Substitutions in an antibody Fv against a bacterial short chain dehydrogenase

The target, a short chain dehydrogenase, has the sequence: MKLKDKVAVITGSSKGIGAGIAKEYAKEGAKVVVNYASSKESADRVVAEITRNGGTAIAVQADISKIADIKRLFEEVNKAYGKLDILVNNASVWRYEMLAD

The starting Fv, with heavy chain (HC) and light chain (LC) each numbered sequentially, is: VH: EVQLVESGGGLVQPGGSLRLSCATSGYTISDYDHHWMRQAPGKGLEWVAGIRTSSGGTSYADSVKGRFTISVDKSKNTLYLQMNSLRAEDTAVYYCARVIPPGGIVIRDDTPVWGQGTLVTVSS VL: DIQMTQSPSSLSASVGDRVTITCRASQDIGYLLNWYQQKPGKAPKLLIYYLFLLASGVPSRFSGSGSGTDYTLTISSLQPEDFATYYCQQIEDLPLTFGAGTKVEIK

This is the structural model for those sequences.
């Protein structure tokens, strides 16, 4: 287990690629926080799959566009697991241009 | 241990050219974006250029666009900044940095790392 | 481009003082803001990333906060080694931009 005892937060992890990362990190031994904005049901399904497979996860509601929610998310991680080792933001916002094509 | 070491700075006349190098070690260069920042004497920090090492995509500050070229040689683990048509206002300490875009993986001890800088002086 | 307006440009403080430094973003950048410390002749050192997270080895007297597009670095009890220049940096979008810096000087 490559991530044994590591605490990971994956933003936007109730669905899609983020959910996949959350499940894989839990399989590798990480304690995972599944973040969702509005769909608690989706996040609960990810947590249930993780815990059914012997992993550790919690779901935390936070709208990552809101500063107060991000602050609360990090506080909940510390409350639940006592640290934060890995933060995965599952989207890139920096745009680069390819030259000479 | 992660290290970035700039070299190639020096004195150059206006209109001249200079190539900066940034030797990297202790990590896989293609896992990160790399940026050049600069700081004119007694002034603040300015972002100059960036490259996504994995794809080769680039971005430049307006003040250097068309004059500077950022590049990477993955086989040498070295980032470059080719600076052409240099102006007095390009006088600065130039720093290279390995950076993680917001949509990346941030590990507690795997945060942005800067080199110690190399001085470029553009003067007659 | 996103402009970062940092204030004050300088301040004088004594050891033990609570120091606050502010930055305002010209548009919404959420939590995508870093704080740097720089001492003369040295490269900038990351203090805080993603608004709230302390970089490794950074003491807990440093903290970040924000509301709307206004951001604050707080040093709860200034120490002799904290006399430096501080910069905010937005990391939402390219070009990355810094505040103009705040020089913290001994009173």
């Amino acid at each position: 287990m490559k991530l044994k005892d590591k605490v990971a937060v994956i933003t936007g992890s109730s669905k899609g690629i983020g959910a996949g990362i959350a499940k894989e990190y839990a399989k590798e031994g990480a304690k995972v926080v599944v973040n969702y904005a509005s769909s608690k049901e989706s996040a609960d399904r990810v947590v249930a799959e993780i815990t059914r497979n012997g992993g550790t996860a919690i779901a935390v509601q936070a709208d990552i566009s809101k500063i107060a929610d991000i602050k609360r998310l990090f506080e909940e991680v510390n409350k639940a697991y006592g640290k934060l080792d890995i933060l995965v933001n599952n989207a890139s916002v920096w745009r680069y241009e390819m030259l000479a094509d | 241990e992660v290290q970035l070491v700039e070299s190639g700075g020096g004195l150059v006349q206006p209109g001249g050219s200079l190539r900066l190098s940034c030797a990297t070690s202790g990590y896989t260069i293609s896992d990160y974006d790399h940026h050049w920042m600069r700081q004119a004497p007694g002034k603040g920090l300015e972002w100059v250029a960036g490259i996504r090492t994995s794809s080769g995509g680039t971005s430049y500050a307006d003040s250097v666009k068309g004059r500077f070229t950022i590049s990477v040689d993955k086989s040498k683990n070295t980032l470059y900044l080719q600076m052409n048509s240099l102006r007095a206002e390009d006088t600065a300490v130039y720093y290279c940095a390995r950076v993680i875009p917001p949509g990346g993986i941030v590990i507690r001890d795997d945060t942005p790392v800067w080199g110690q800088g190399t001085l470029v002086t553009v003067s007659s | 481009d996103i402009q970062m307006t940092q204030s004050p440009s300088s301040l004088s403080a004594s050891v033990g003082d609570r120091v606050t430094i502010t930055c305002r973003a010209s548009q919404d950048i959420g939590y995508l803001l870093n704080w740097y410390q720089q001492k003369p002749g040295k490269a900038p050192k990351l203090l805080i990333y993603y608004l709230f997270l302390l970089a490794s080895g950074v003491p807990s007297r440093f903290s970040g906060s924000g509301s709307g597009t206004d951001y604050t670095l707080t040093i709860s009890s200034l120490q002799p080694e904290d006399f430096a220049t501080y910069y905010c940096q937005q990391i939402e979008d390219l070009p990355l931009t810094f505040g103009a810096g705040t020089k913290v000087e001994i009173k």

Every structure and binding effect described here is a computational prediction, not a measurement.

The first mutant carries LC Tyr50→Gln in CDR-L2, where tyrosine packs against target Leu87 and hydrogen bonds to Asn89. It ranks far worse than the starting design, and no reliable complex emerges. Glutamine can hydrogen bond but probably cannot replace the ring's nonpolar surface.

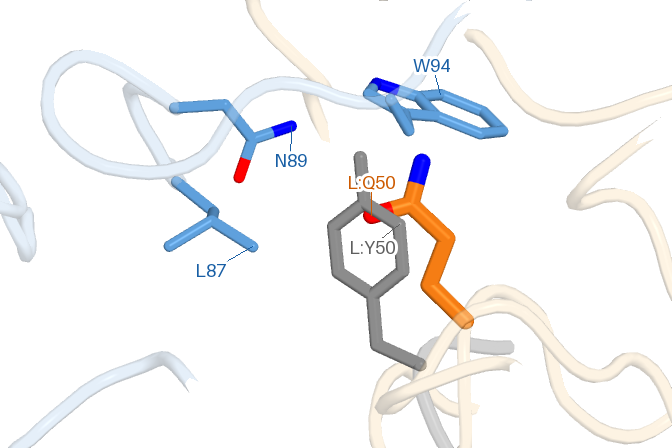
LC Tyr50→Gln near target Leu87, Asn89 and Trp94, with the old side chain gray, the new one orange and target residues blue. In every panel, a dashed line is a polar contact in that particular model; the discussion ignores those that don't recur across predictions.

The next mutant combines LC Tyr50→Arg with LC Leu53→Phe, whose leucine rests on target Phe74 and Leu84. It scores far below the starting design, with an uncertain binding mode. A charge beside target Leu87 may be unfavorable, or phenylalanine may crowd its neighbors; the effects cannot be separated.

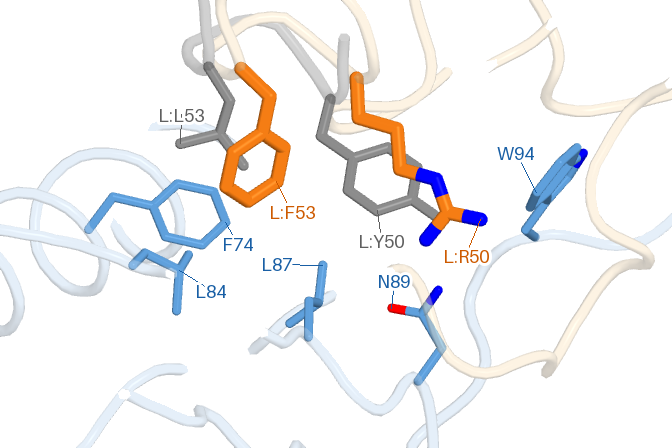
LC Tyr50→Arg and LC Leu53→Phe near target Phe74, Leu84, Leu87 and Asn89.

HC Val99→Met lengthens a CDR-H3 side chain that touches target Trp94. The ranking is essentially unchanged, and the starting design remains the current lead. Methionine makes no consistent target contact, suggesting that valine's contribution is small.

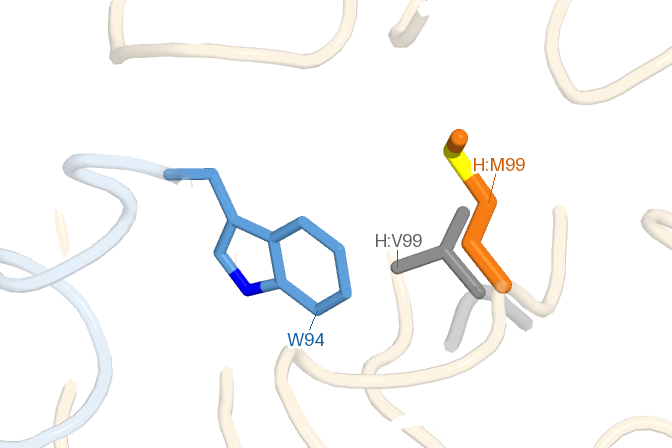
HC Val99→Met near target Trp94.

LC Phe52→Val replaces a CDR-L2 ring lying across Ile67, Ile70, Lys71 and Phe74 of a target helix. This mutant is predicted to bind more weakly. Valine reaches only Phe74, and LC Leu53 loses target Leu84. Nonpolar character alone seems insufficient without the size to cover the helix face.

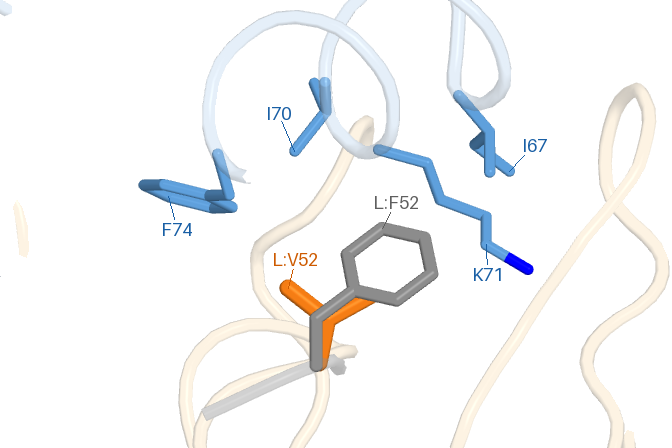
LC Phe52→Val near target Ile67, Ile70, Lys71 and Phe74.

HC Thr58→Ile comes together with LC Gly30→Asp. The CDR-H2 threonine shares a backbone hydrogen bond with target Glu97, while the CDR-L1 glycine grazes target Ile67. By the model, the mutant is far less likely to bind, and it finds no dependable placement. A carboxylate near Ile67 could be costly, but either substitution may be responsible.

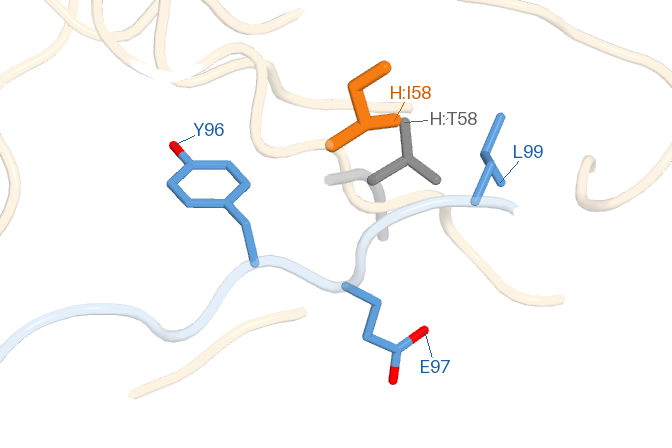
HC Thr58→Ile near target Tyr96, Glu97 and Leu99.

Another pairing is HC Ile105→Val with LC Ile91→His. The HC isoleucine packs on target Val88, and the LC isoleucine, in CDR-L3, bonds through its backbone to target Trp94. The mutant scores level with the current lead, which stays. Valine retains Val88, and histidine packs against Trp94. Packing gained around Trp94 and Arg95 may offset lost hydrogen bonds, including that of HC His35 to target Tyr96.

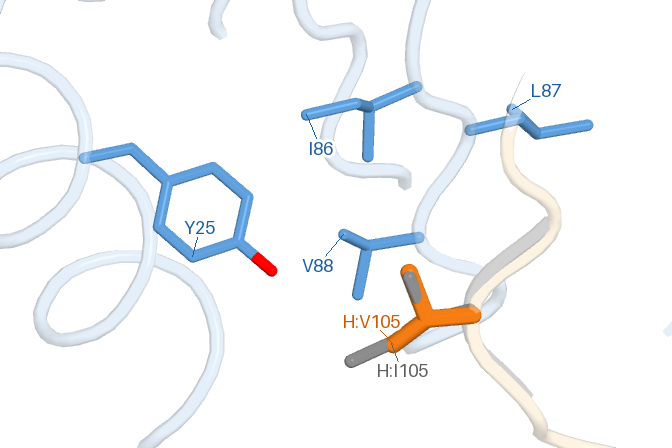
HC Ile105→Val near target Ile86, Leu87 and Val88.

HC Pro101→Leu, at a CDR-H3 proline touching target Trp94, accompanies LC Tyr50→Val, at the tyrosine contacting Leu87 and Asn89. The result ranks far worse and lacks a trustworthy docked structure. Valine offers neither ring nor hydroxyl, consistent with the earlier Tyr50 mutants, though losing proline's rigidity could also matter.

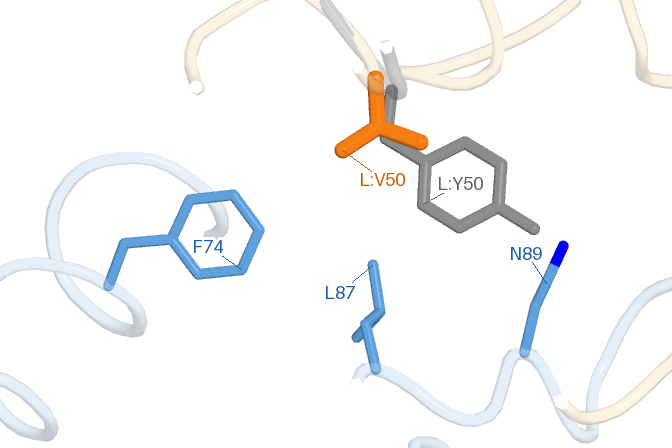
LC Tyr50→Val near target Phe74, Leu87 and Asn89.

Next, HC Arg108→His joins LC Glu92→Lys. The CDR-H3 arginine packs on target Asp85 and pairs with its backbone; the CDR-L3 glutamate only brushes target Val93 and Trp94. This mutant is expected to be a stronger binder and becomes the current lead, with both substitutions carried forward.

Histidine preserves the Asp85 contacts, so arginine's charge appears dispensable. The lysine's backbone bonds to Trp94. Hydrogen bonds also form from HC Arg52, Thr58 and Gly104 to target Tyr96, Leu99 and Asn89, respectively, while LC Tyr31 loses its bond to Asn89. These backbone-involving bonds may explain the gain, but neither substitution can be credited alone.

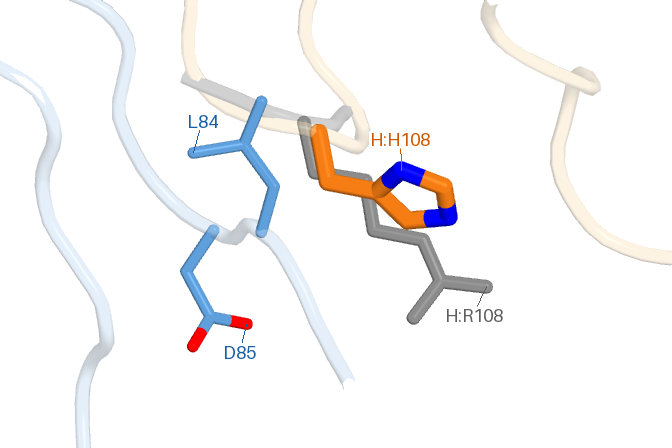
HC Arg108→His near target Leu84 and Asp85.

LC Leu94→Lys puts a charge where CDR-L3 packs against target Tyr96 and Met98. Predicted binding is about the same, so the leucine stays. Lysine contacts target Glu97 and forms a salt bridge with Asp101, while HC Asp33 loses target Met98. The new ion pair may merely repay the lost packing.

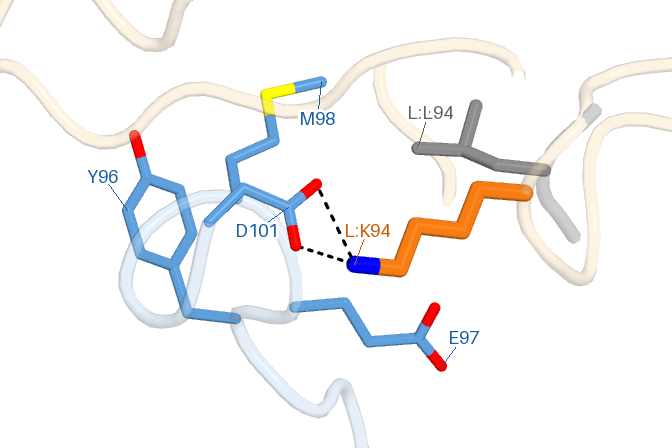
LC Leu94→Lys near target Tyr96, Glu97, Met98 and Asp101.

HC Gly103→Tyr adds a ring where CDR-H3 only skims target Asn89 and Trp94. The mutant scores above the current lead and replaces it. Tyrosine packs against target Arg95, although HC Pro102 loses that contact and HC Asp33 loses target Met98. The ring probably fills space along the target loop that glycine leaves empty.

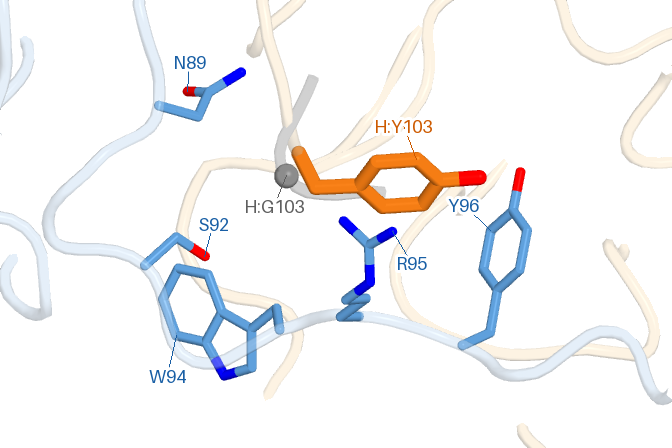
HC Gly103→Tyr near target Trp94, Arg95 and Tyr96.

LC Phe52→His changes the ring covering target Ile67, Ile70, Lys71 and Phe74. The mutant is predicted to bind far more weakly, with no well-defined complex. Histidine is aromatic but smaller and more polar, which likely suits this oily surface poorly.

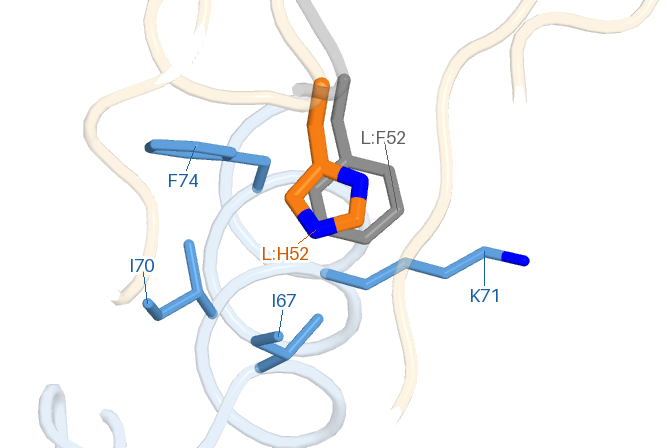
LC Phe52→His near target Ile67, Ile70, Lys71 and Phe74.

HC Thr58→Leu alters a residue whose backbone now pairs with target Leu99. It ranks worse than the current lead. Leucine packs on Leu99, the backbone bond shifts to Glu97, and LC Tyr50 loses its bond to target Asn89. HC Tyr103 gains contact with target Ala91 and Ser92, apparently without compensating. A larger nonpolar residue may disturb the loop's alignment, which would also fit the isoleucine mutant.

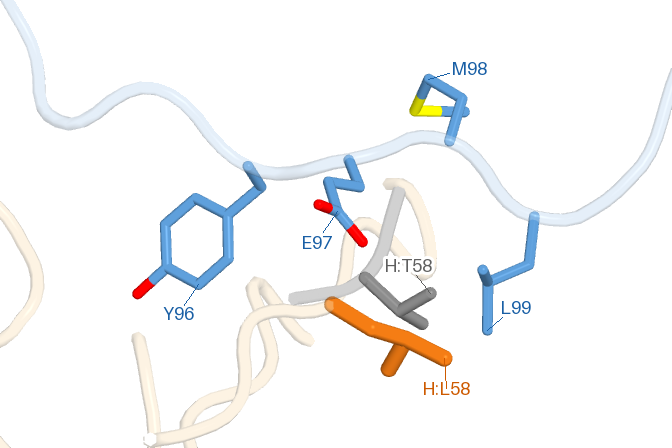
HC Thr58→Leu near target Tyr96, Glu97, Met98 and Leu99.

HC Pro112→Ser lies at the base of CDR-H3, without lasting target contact. By the model, this mutant is more likely to bind, and it becomes the current lead. Serine makes no steady contact either, so contacts do not explain the gain; a freer loop backbone is one possibility.

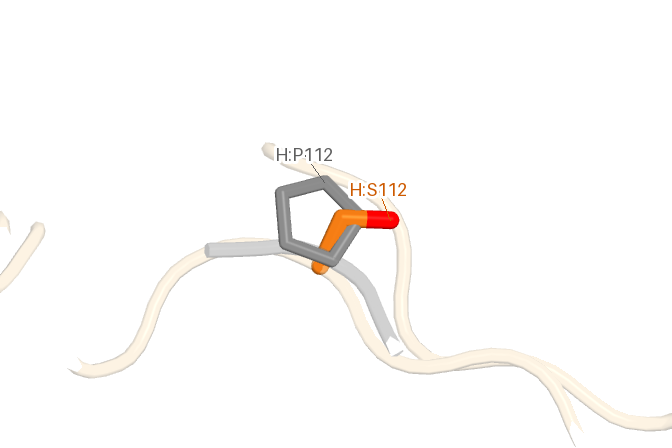
HC Pro112→Ser, with no target residue close enough to be drawn.

HC Val106→Tyr enlarges a CDR-H3 residue whose backbone pairs with Leu87 in a target strand. The mutant scores below the current lead. The pairing survives, HC Arg52 gains a salt bridge to target Glu97, and HC Pro102 gains backbone bonds to target Asn89 and Ser92. These additions do not explain the drop; compact valine may simply fit the paired strand better.

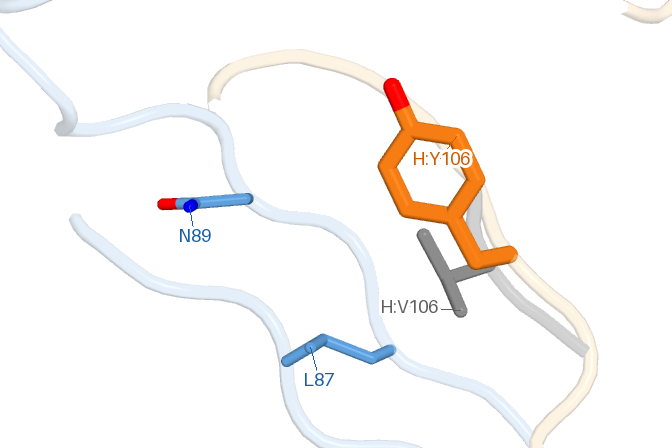
HC Val106→Tyr near target Leu87 and Asn89.

HC Gly56→Ser affects a CDR-H2 position with no regular target contact. The mutant ranks alongside the current lead and is not kept. Serine just grazes target Glu97 and Leu99, probably too lightly to matter.

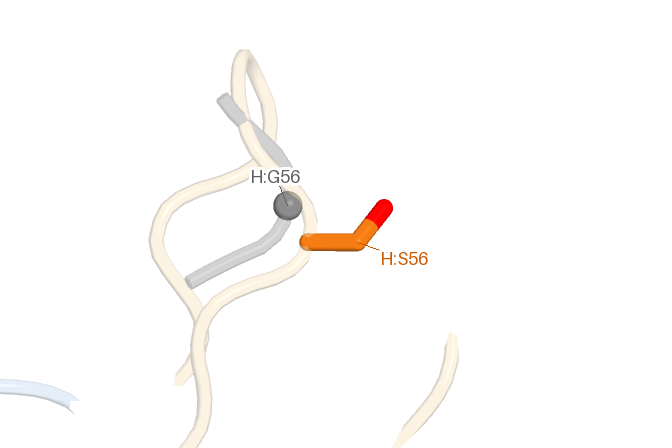
HC Gly56→Ser, with no target residue near enough to be shown.

LC Phe52→Asp places a carboxylate where the ring meets target Ile67, Ile70, Lys71 and Phe74. The mutant is expected to be a far weaker binder, and its placement is unresolved. Despite nearby Lys71, burying charge here is probably costly. Both polar replacements fare worse against their leads than valine does.

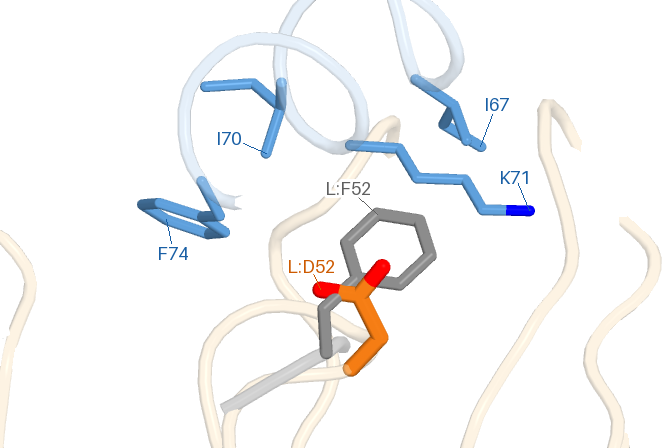
LC Phe52→Asp laid onto the earlier design's pose, near target Ile67, Ile70, Lys71 and Phe74.

HC Pro101→Tyr replaces a proline that now only brushes target Asn89. It ranks far worse. Tyrosine packs on target Trp94, while LC Tyr31 gains a bond to target Asn89 and loses Ile64. So small an exchange hardly explains the fall. Proline may instead shape CDR-H3, consistent with the leucine mutant.

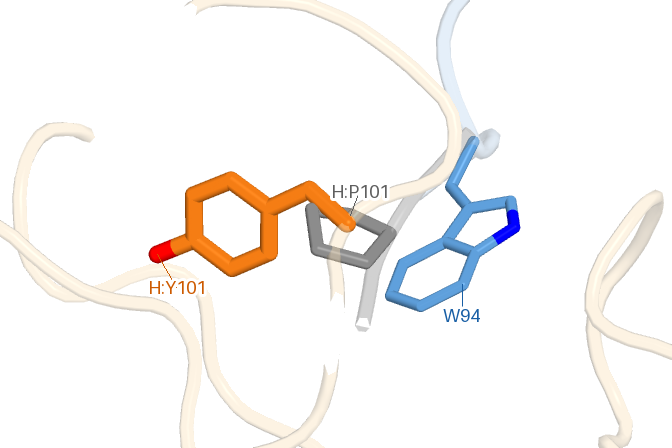
HC Pro101→Tyr near target Trp94.

HC His35→Ile changes a CDR-H1 residue that by now makes only glancing contact with target Tyr96 and Met98. Predicted binding barely moves, and the histidine stays. Isoleucine has no stable target contact, suggesting this position contributes little in the current lead.

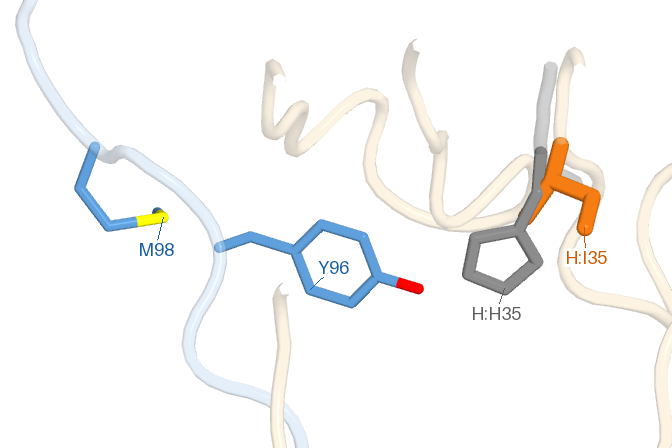
HC His35→Ile near target Tyr96 and Met98.

The best design overall carries HC Gly103→Tyr, HC Arg108→His, HC Pro112→Ser and LC Glu92→Lys. It ranks far better than the start and has a confidently predicted interface. Its sequence is: VH: EVQLVESGGGLVQPGGSLRLSCATSGYTISDYDHHWMRQAPGKGLEWVAGIRTSSGGTSYADSVKGRFTISVDKSKNTLYLQMNSLRAEDTAVYYCARVIPPYGIVIHDDTSVWGQGTLVTVSS VL: DIQMTQSPSSLSASVGDRVTITCRASQDIGYLLNWYQQKPGKAPKLLIYYLFLLASGVPSRFSGSGSGTDYTLTISSLQPEDFATYYCQQIKDLPLTFGAGTKVEIK

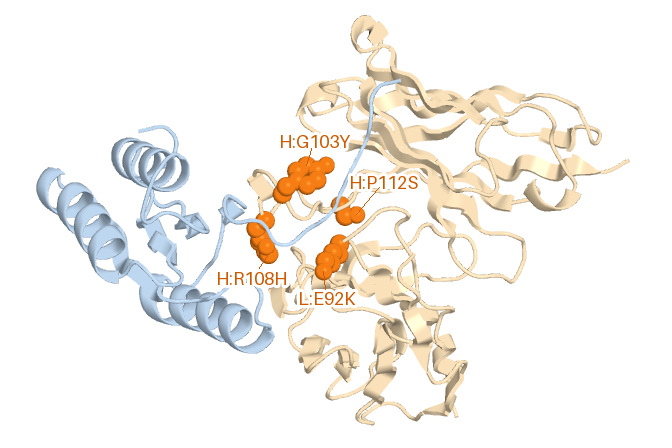
The final complex, with the target pale blue, the binder pale orange and side chains that differ from the start as orange spheres.

The predictions favor a binder that covers the target's nonpolar helix face and pairs with its strand. LC position 52 needs a large nonpolar ring against target Ile67, Ile70, Lys71 and Phe74, flanked by LC Leu51 and Leu53. LC position 50 favors tyrosine, which both packs on target Leu87 and hydrogen bonds to Asn89.

In CDR-H3, HC Gly104, Val106 and His108 pair through their backbones with target Asn89, Leu87 and Asp85. Compact valine is preferred over tyrosine at HC 106, and proline at HC 101, while HC 112 favors serine over proline. Along the target's loop, HC 103 favors an aromatic side chain, which in the final model joins HC Pro102 against target Trp94 and Tyr96, and HC 58 favors small, polar threonine beside target Leu99.

The predictions argue against small or polar residues at LC 52, removing the ring at LC 50, and larger side chains at HC 58, 101 and 106. An added salt bridge or hydrogen bond does not by itself guarantee tighter predicted binding.